# Reading a minibinder interface on restriction endonuclease subunit S

The target is restriction endonuclease subunit S from Bacteroidales, possibly a single domain of it.

Target sequence: MKRYNAYKDSGVKWIGEIPSHWGCIKIKHLLKERVEKSADGIGEPLSMSQKFGLIPTSQMDIVPNAATSYIGAKHTRRGDMVLNKLKAHLGVFALSSYDGLVSPDYAVYYGTGRADMEFLEYLFKTPLYVSEFIKKTTGVAIGFNRLYTDDLFSISAHYPPLHEQQAIVSYLKDKTLKIEQYVSARERERAA

Starting 64-residue minibinder: MSDDDRDAERRVEALRERFERRRADLEADPDITVDDAEEVKQDFISEYVEIFIDRDEARRRRER

In silico complex, binder last:
């Protein structure tokens, strides 16, 4: 864990103090919404799994509500951040490893290049951030609360220097590699 | 070195020890599932990132 010499008030109550060389930045400066929709429905259908992120719909264990047509589905690109707006309170964000098509109920975001997208995925899945996302959901009844793009984009985020973001990503990928290899081996045995 | 940084280092060390124990348990258990493995991974990632971003937690705990 890197040591820091000085701290400052971030000016954001729920964030508190941050290292003096960090910033805070609104999410609207880190992400933009991708709004393109498919006119022909041709592409790889993707579905959100809470534990496995965005995966091809054909790889879901249960596909009870697969669409019969993907005309009007939203385009997503590899590296996009995808959110089911109705389930934001469950921390269901994922980076897509695929180009494909997602439900119109999802929001699709691409990076502005100011932050590491893998770092943002890790960050947004923390309990601290999920709690802030819950506070920003709006709706009239349980199960109908949504995290709209404008509300998400109003949230300020911890903004360490890019090289620190990248260092965290590299460290966590290294420490979790054996588990990922175990999961991959078990999935191959199941499919065989 | 600040007290917050020293506390964060202690928290990371404890977290790594718990993670290594949980990972070893996965390898030793013939009934372990893919879901169990993903939980261990995600718990480690989330706790590490929270320690990284919330360096003043020890100060807040002392003030409660």
């Amino acid at each position: 864990m890197k040591r820091y010499n000085a701290y400052k008030d971030s000016g954001v109550k729920w964030i508190g103090e941050i290292p003096s060389h960090w910033g805070c930045i609104k999410i609207k400066h880190l992400l933009k919404e991708r709004v393109e929709k498919s006119a022909d429905g041709i592409g790889e259908p993707l579905s959100m799994s809470q534990k496995f992120g965005l995966i091809p719909t054909s790889q879901m264990d249960i596909v009870p509500n697969a669409a019969t047509s993907y005309i009007g589905a939203k385009h997503t690109r590899r590296g996009d951040m995808v959110l089911n707006k109705l389930k934001a309170h469950l921390g269901v964000f994922a980076l897509s490893s695929y180009d494909g098509l997602v439900s119109p109920d999802y929001a699709v975001y691409y990076g502005t290049g100011r932050a590491d997208m893998e770092f943002l995925e890790y960050l947004f899945k923390t309990p601290l951030y999920v709690s802030e996302f819950i506070k920003k959901t709006t709706g009239v009844a349980i199960g109908f609360n949504r995290l709209y793009t404008d509300d998400l984009f109003s949230i300020s985020a911890h903004y360490p220097p890019l090289h620190e973001q990248q260092a965290i990503v590299s460290y966590l990928k290294d420490k979790t590699l054996k588990i990922e290899q175990y999961v991959s081996a078990r999935e191959r045995e199941r499919a065989a | 070195m600040s007290d917050d940084d020293r506390d964060a280092e202690r928290r990371v060390e404890a977290l790594r020890e718990r993670f290594e124990r949980r990972r070893a348990d996965l390898e030793a258990d013939p009934d372990i599932t893919v879901d169990d493995a993903e939980e261990v991974k995600q718990d480690f990632i989330s706790e590490y990132v929270e320690i990284f971003i919330d360096r003043d937690e020890a100060r807040r705990r002392r003030e409660r």

The target's site runs along a helix from Glu164 to Glu187, with Lys51 and Phe52 near one end and Trp22, His158 and the Tyr122–Leu128 stretch near the other. All structures and effects on binding described here come from prediction, with no laboratory measurement behind them. Mutations are always in the binder, and each mutant is compared with the template, the best design so far.

## Mutant 1

With E9K, F44P, I53K and R55E, predicted affinity falls sharply. No reliable pose emerges, so explanations are inferences from the old contacts. Proline probably disrupts the binder's second helix, while Lys53 brings charge to a position that faced target Leu123, Leu128 and Tyr129.

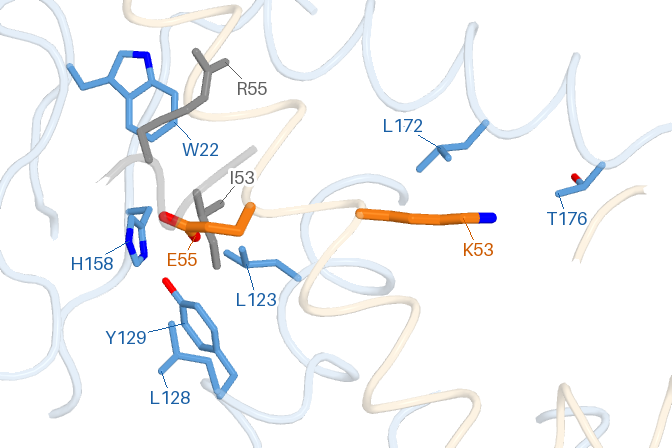
I53K and R55E overlaid on the template's pose near target Leu123, Leu128 and His158, with old side chains gray, new ones orange and target residues blue. The close-ups each come from a single predicted structure, whose polar contacts are dashed; the discussion ignores those that don't recur across predictions.

## Mutant 2

E9S, L26F, S46Q and F52Y bring a steep fall in predicted affinity, leaving the placement uncertain. Serine cannot keep binder Glu9's salt bridge to target Arg3, and the added hydroxyl at 52 may suit target Trp22 and Ile168 poorly.

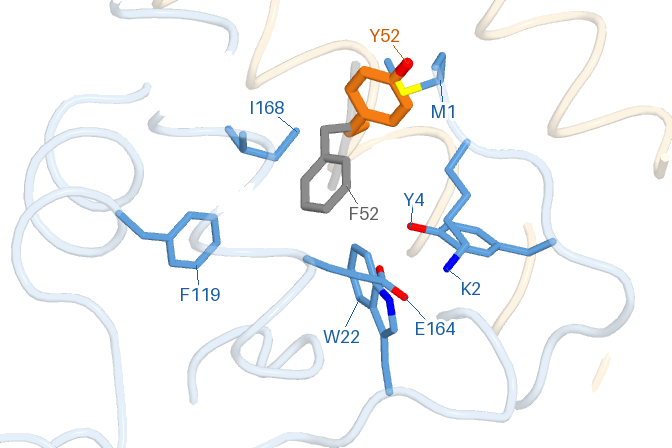
F52Y overlaid on the template's pose near target Trp22 and Ile168.

## Mutant 3

Combining D5S, V34G and I53M makes predicted affinity fall a long way. The binder shifts, and its Ser5 loses the hydrogen bond to target Tyr7. Gly34 gives up packing against target Phe52 and Val183, and Met53 loses target Leu128 and Tyr129, so thinner hydrophobic contact at both ends is a plausible cause.

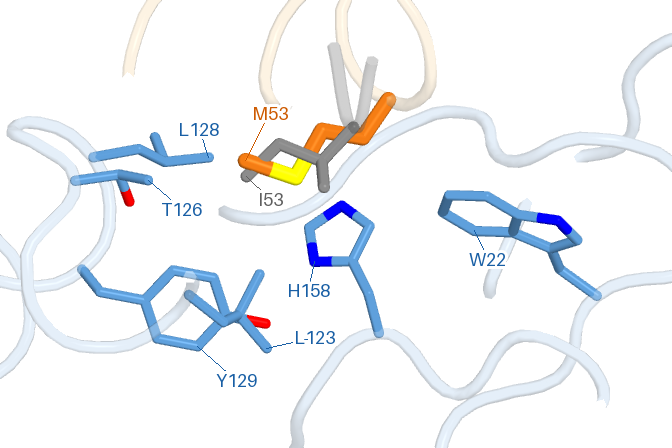
I53M among target Leu123, Leu128, Tyr129 and His158.

## Mutant 4

For F44I, I53L and R55L, predicted affinity falls heavily. The complex is too uncertain to read. Binder Phe44 lay against target Leu172 and Lys175, and Arg55 hydrogen-bonded to the backbone of target Lys2; the replacements offer neither the flat ring nor the side-chain donor.

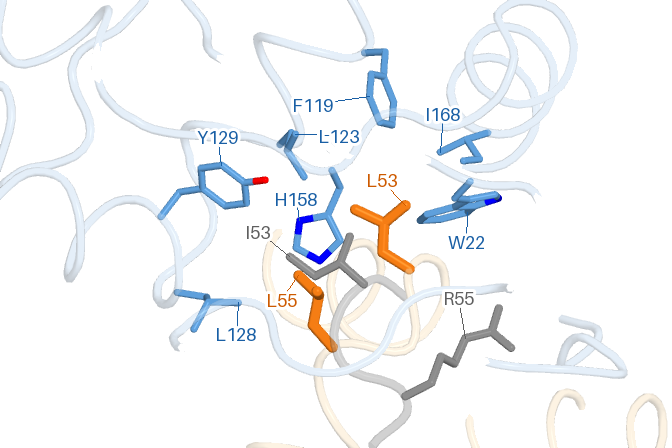
I53L and R55L with target Trp22, Leu123 and Leu128.

## Mutant 5

I32V, A37E and R59V produce a large fall in predicted affinity, with no trustworthy binding mode. Valine cannot preserve binder Arg59's salt bridge to target Glu17, and glutamate may fit badly where the small Ala37 met target Tyr182.

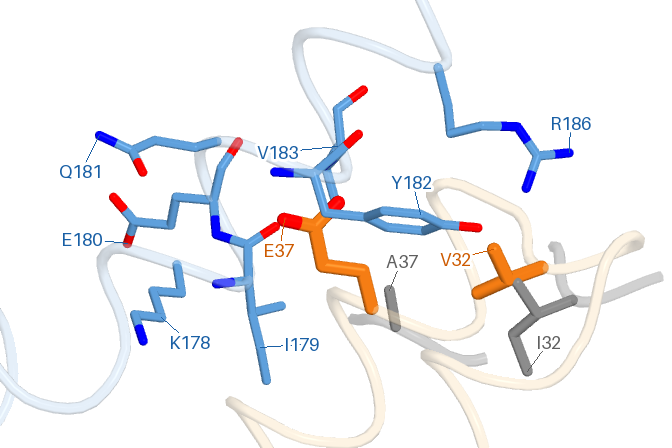
A37E and I32V overlaid on the template's pose near target Tyr182 and Arg186.

## Mutant 6

The mutant carrying M1Q, A37M and E38D shows a marked fall in predicted affinity. Binder Gln1 hydrogen-bonds to target Arg3 and Met37 adds target Ile179, but binder Leu26 loses Ile179 and Asp38 no longer reaches target Phe52. These modest trades do not clearly explain so large a loss.

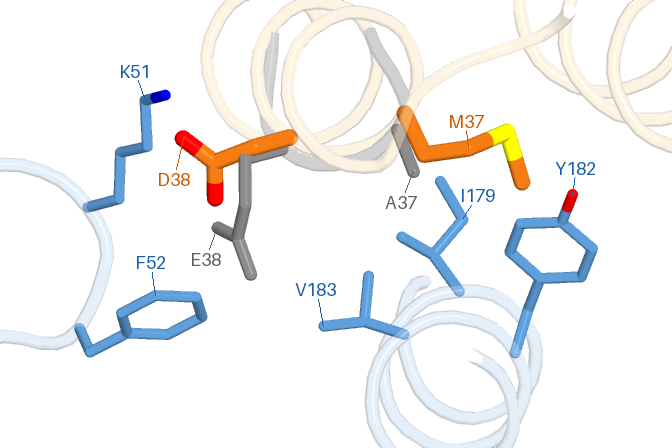
A37M and E38D beside target Phe52, Ile179 and Tyr182.

## Mutant 7

After D3E, F19L and F52L, predicted affinity holds roughly steady, and the template stays. Binder position 3 remains free of stable contact. Leu19 loses target Ile179, while Leu52 keeps target Trp22 and Ile168 but loses Met1 and Pro160. A shift brings binder Leu26 and Glu27 to target Tyr182, perhaps compensating.

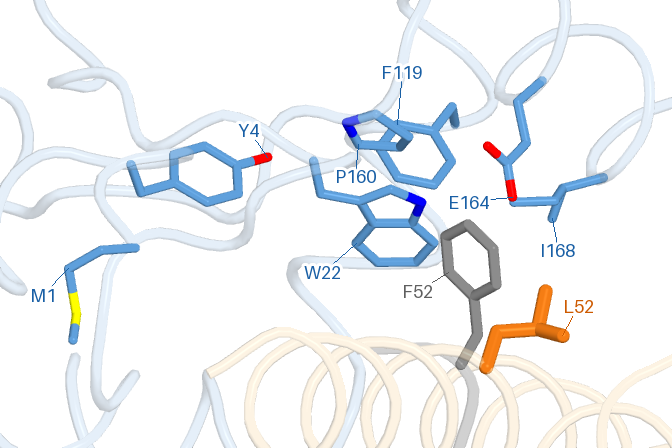
F52L near target Trp22, Pro160 and Ile168.

## Mutant 8

D35P, F44Y, I53V and R55Q cause predicted affinity to fall steeply. Without a dependable pose, the cause is open. Proline may disturb the helix where binder Asp35 met target Lys51, and Val53 has less reach toward target Leu123 and Leu128.

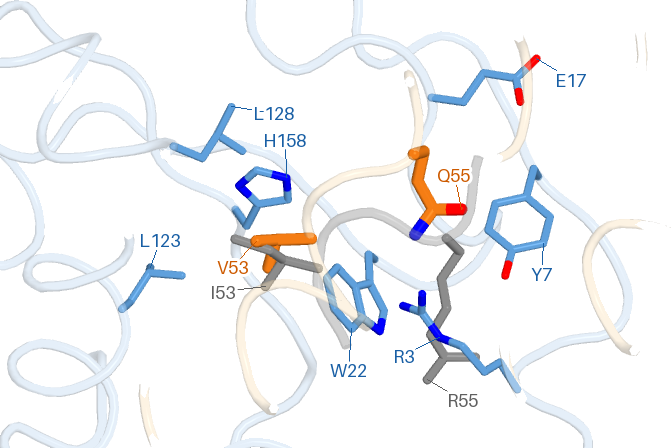
I53V and R55Q with target Tyr7, Leu123 and Leu128.

## Mutant 9

With F19A, A37V, E50Q and R55Y comes a severe fall in predicted affinity, and the docking is unresolved. Alanine removes the ring that covered target Lys175 and Ile179. Glutamine may also accept a hydrogen bond from the backbone of target Leu128 less well than binder Glu50 did.

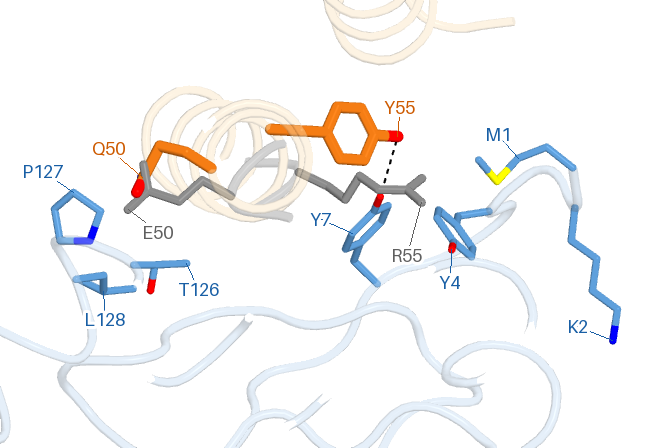
R55Y and E50Q with target Tyr4, Tyr7 and Leu128.

## Mutant 10

R23F, I32K, V49L and R64Q make predicted affinity rise, and this mutant becomes the template. Binder Arg23 sat near the like charge of target Lys178. Phenylalanine removes that likely repulsion, keeps the packing on Lys178 and Ile179, and adds target Tyr182.

In the shifted pose, binder Leu49 trades target Leu123 for Tyr122. Lys32 loses target Tyr182 but keeps a backbone hydrogen bond to Arg186, and position 64 stays off the interface. Phe23 is an attractive explanation, though it is not tested alone.

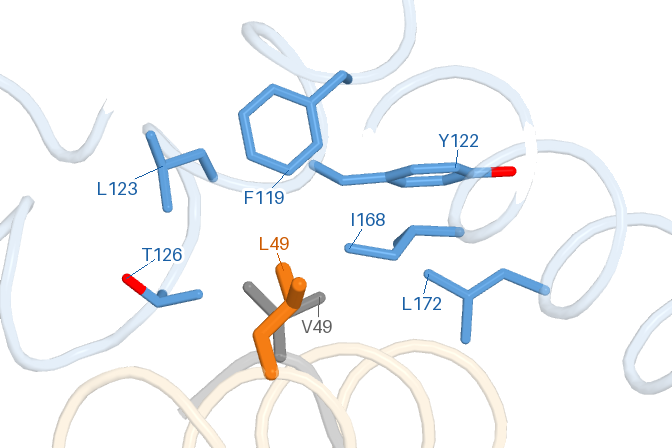
V49L among target Tyr122, Leu123 and Thr126.

## Mutant 11

Adding E17R, E38L and S46D gives a rise in predicted affinity, and all three join the template. Binder Glu38 only grazed target Lys51 and Val183, whereas leucine packs against both, probably benefiting from their nonpolar carbons. Binder Asp46 settles against target Pro127 and Phe44 gains target Tyr171. Position 17 has no lasting contact before or after.

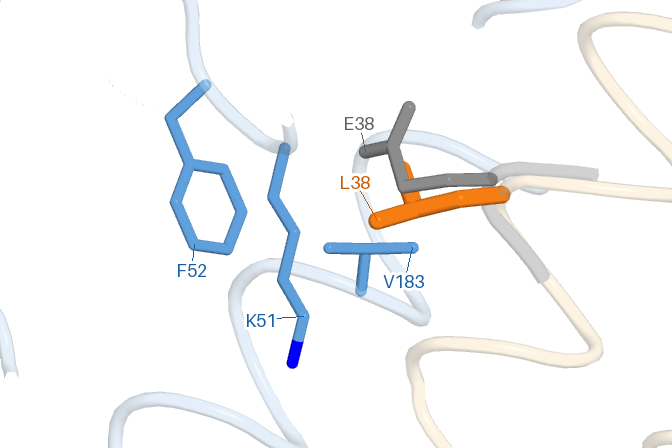
E38L beside target Lys51, Phe52 and Val183.

## Mutant 12

Under F19K, F23E, V34D and A37R, predicted affinity falls drastically, and no convincing complex forms. Binder positions 19, 23 and 37 all packed against target Ile179, so charging them probably spoils a hydrophobic patch. Asp34 could also repel target Glu187, which the valine touched.

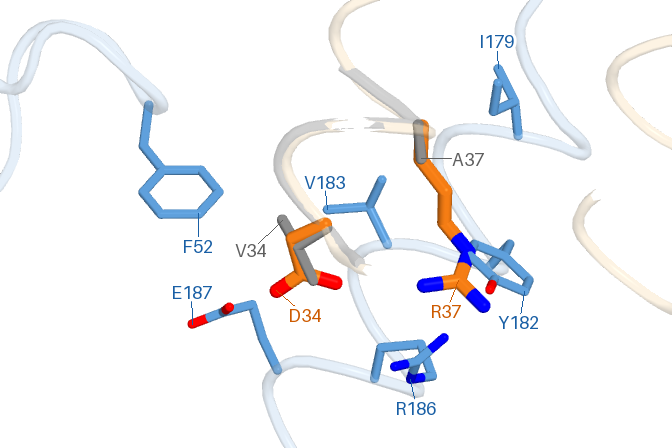
V34D and A37R overlaid on the template's pose near target Ile179, Tyr182 and Glu187.

## Mutant 13

D5Y, L38E and I45W lead to a substantial fall in predicted affinity. Binder Tyr5 finds no stable partner, and restoring Glu38 undoes the packing on target Lys51 and Val183. Trp45 keeps target Tyr122 and Leu172 but exchanges Thr176 for Lys173, suggesting that the larger side chain sits differently.

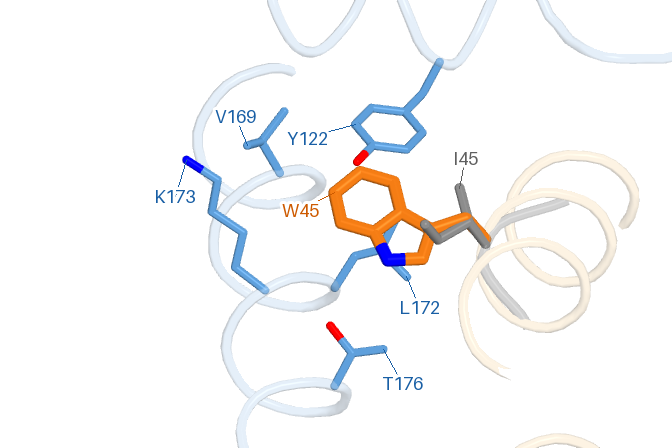
I45W among target Tyr122, Leu172, Lys173 and Thr176.

## Mutant 14

When K32F, Y48W and L49D are introduced, predicted affinity falls far below the template's. The pose cannot be trusted. Asp49 may bury a charge where leucine met target Tyr122 and Thr126, and tryptophan may crowd binder Tyr48's place against target Ile168, Tyr171 and Leu172.

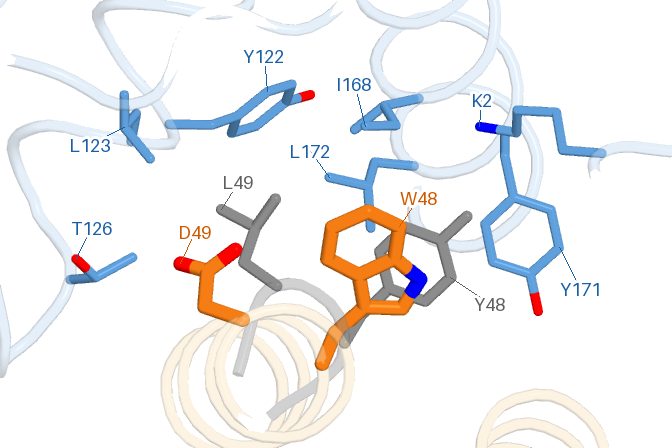
Y48W and L49D overlaid on the template's pose near target Tyr122, Tyr171 and Leu172.

## Mutant 15

With E27D, T33S, D35S and I53M, predicted affinity falls. Binder Asp27 loses target Tyr182, Ser33 only brushes the target, and Ser35 forfeits the salt bridge to target Lys51. As in mutant 3, Met53 loses target Leu128 and Tyr129, hinting that branched isoleucine fills this spot better.

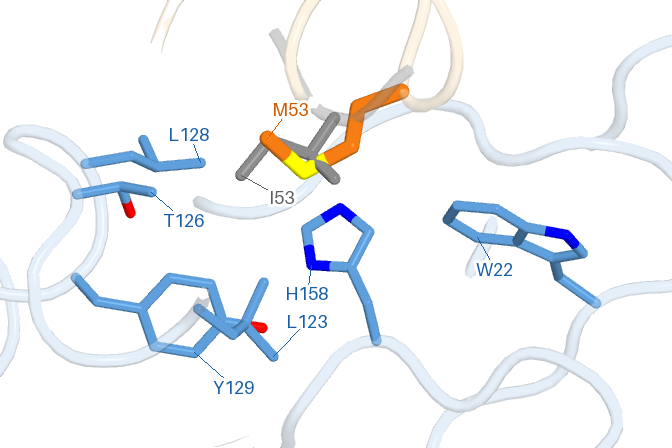
I53M near target Trp22, Leu128 and Tyr129.

## Mutant 16

R16L, F19L and F52L yield a rise in predicted affinity and a new template. Binder Leu16 keeps arginine's packing on target Lys175 without the positive charge, while Leu19 loosens from target Ile179. Leu52 keeps target Trp22 and trades Tyr4 for Ile168. The pose shifts, bringing binder Val34 onto target Phe52 and Val183 and pairing binder Arg55 with target Glu164.

F19L and F52L also appeared in the neutral mutant 7, which points toward R16L, but the templates differ, so the credit remains uncertain.

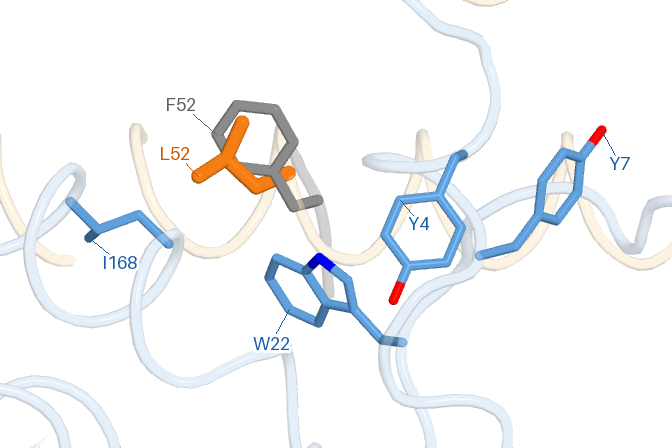
F52L beside target Tyr4, Trp22 and Ile168.

## What this target wants

The best design is mutant 16, which also carries the mutations of mutants 10 and 11. Its predicted affinity is far above the start's, and its interface is modelled with confidence.

Final sequence: MSDDDRDAERRVEALLRRLERRFADLEADPDKTVDDALEVKQDFIDEYLEILIDRDEARRRREQ

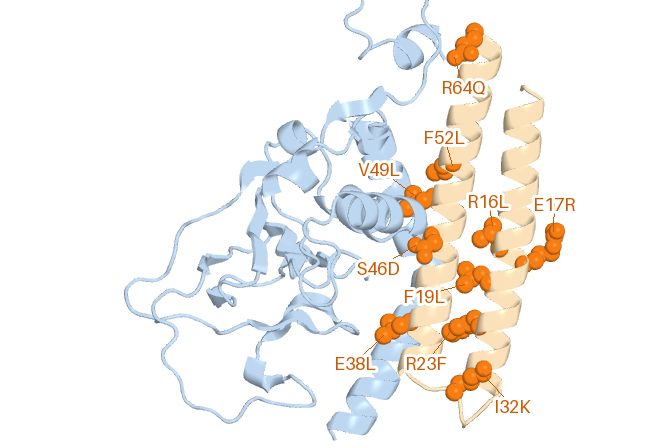
The final complex, with the target pale blue, the binder pale orange and side chains that differ from the start as orange spheres.

The predictions favor a largely hydrophobic face on the binder's second helix. Phe44, Ile45 and Tyr48 surround target Leu172, Leu49 meets target Tyr122, and Leu52 and Ile53 cover target Trp22. Farther along the site, binder Val34 and Leu38 pack on target Val183, with the small Ala37 against target Tyr182.

On the binder's first helix, they favor nonpolar Leu16 and Phe23 over arginines beside target Lys175 and Lys178. Charge appears useful where it has a partner: binder Asp35 with target Lys51, Lys41 with target Glu180, and Arg55 with target Glu164.

The predictions disfavor charges in the hydrophobic patches, prolines in the second helix and tryptophan at binder positions 45 or 48. Every mutant that replaces binder Ala37, Phe44, Ile53 or Arg55 loses predicted affinity. Because mutations always come in groups, these preferences remain inferences about the individual positions.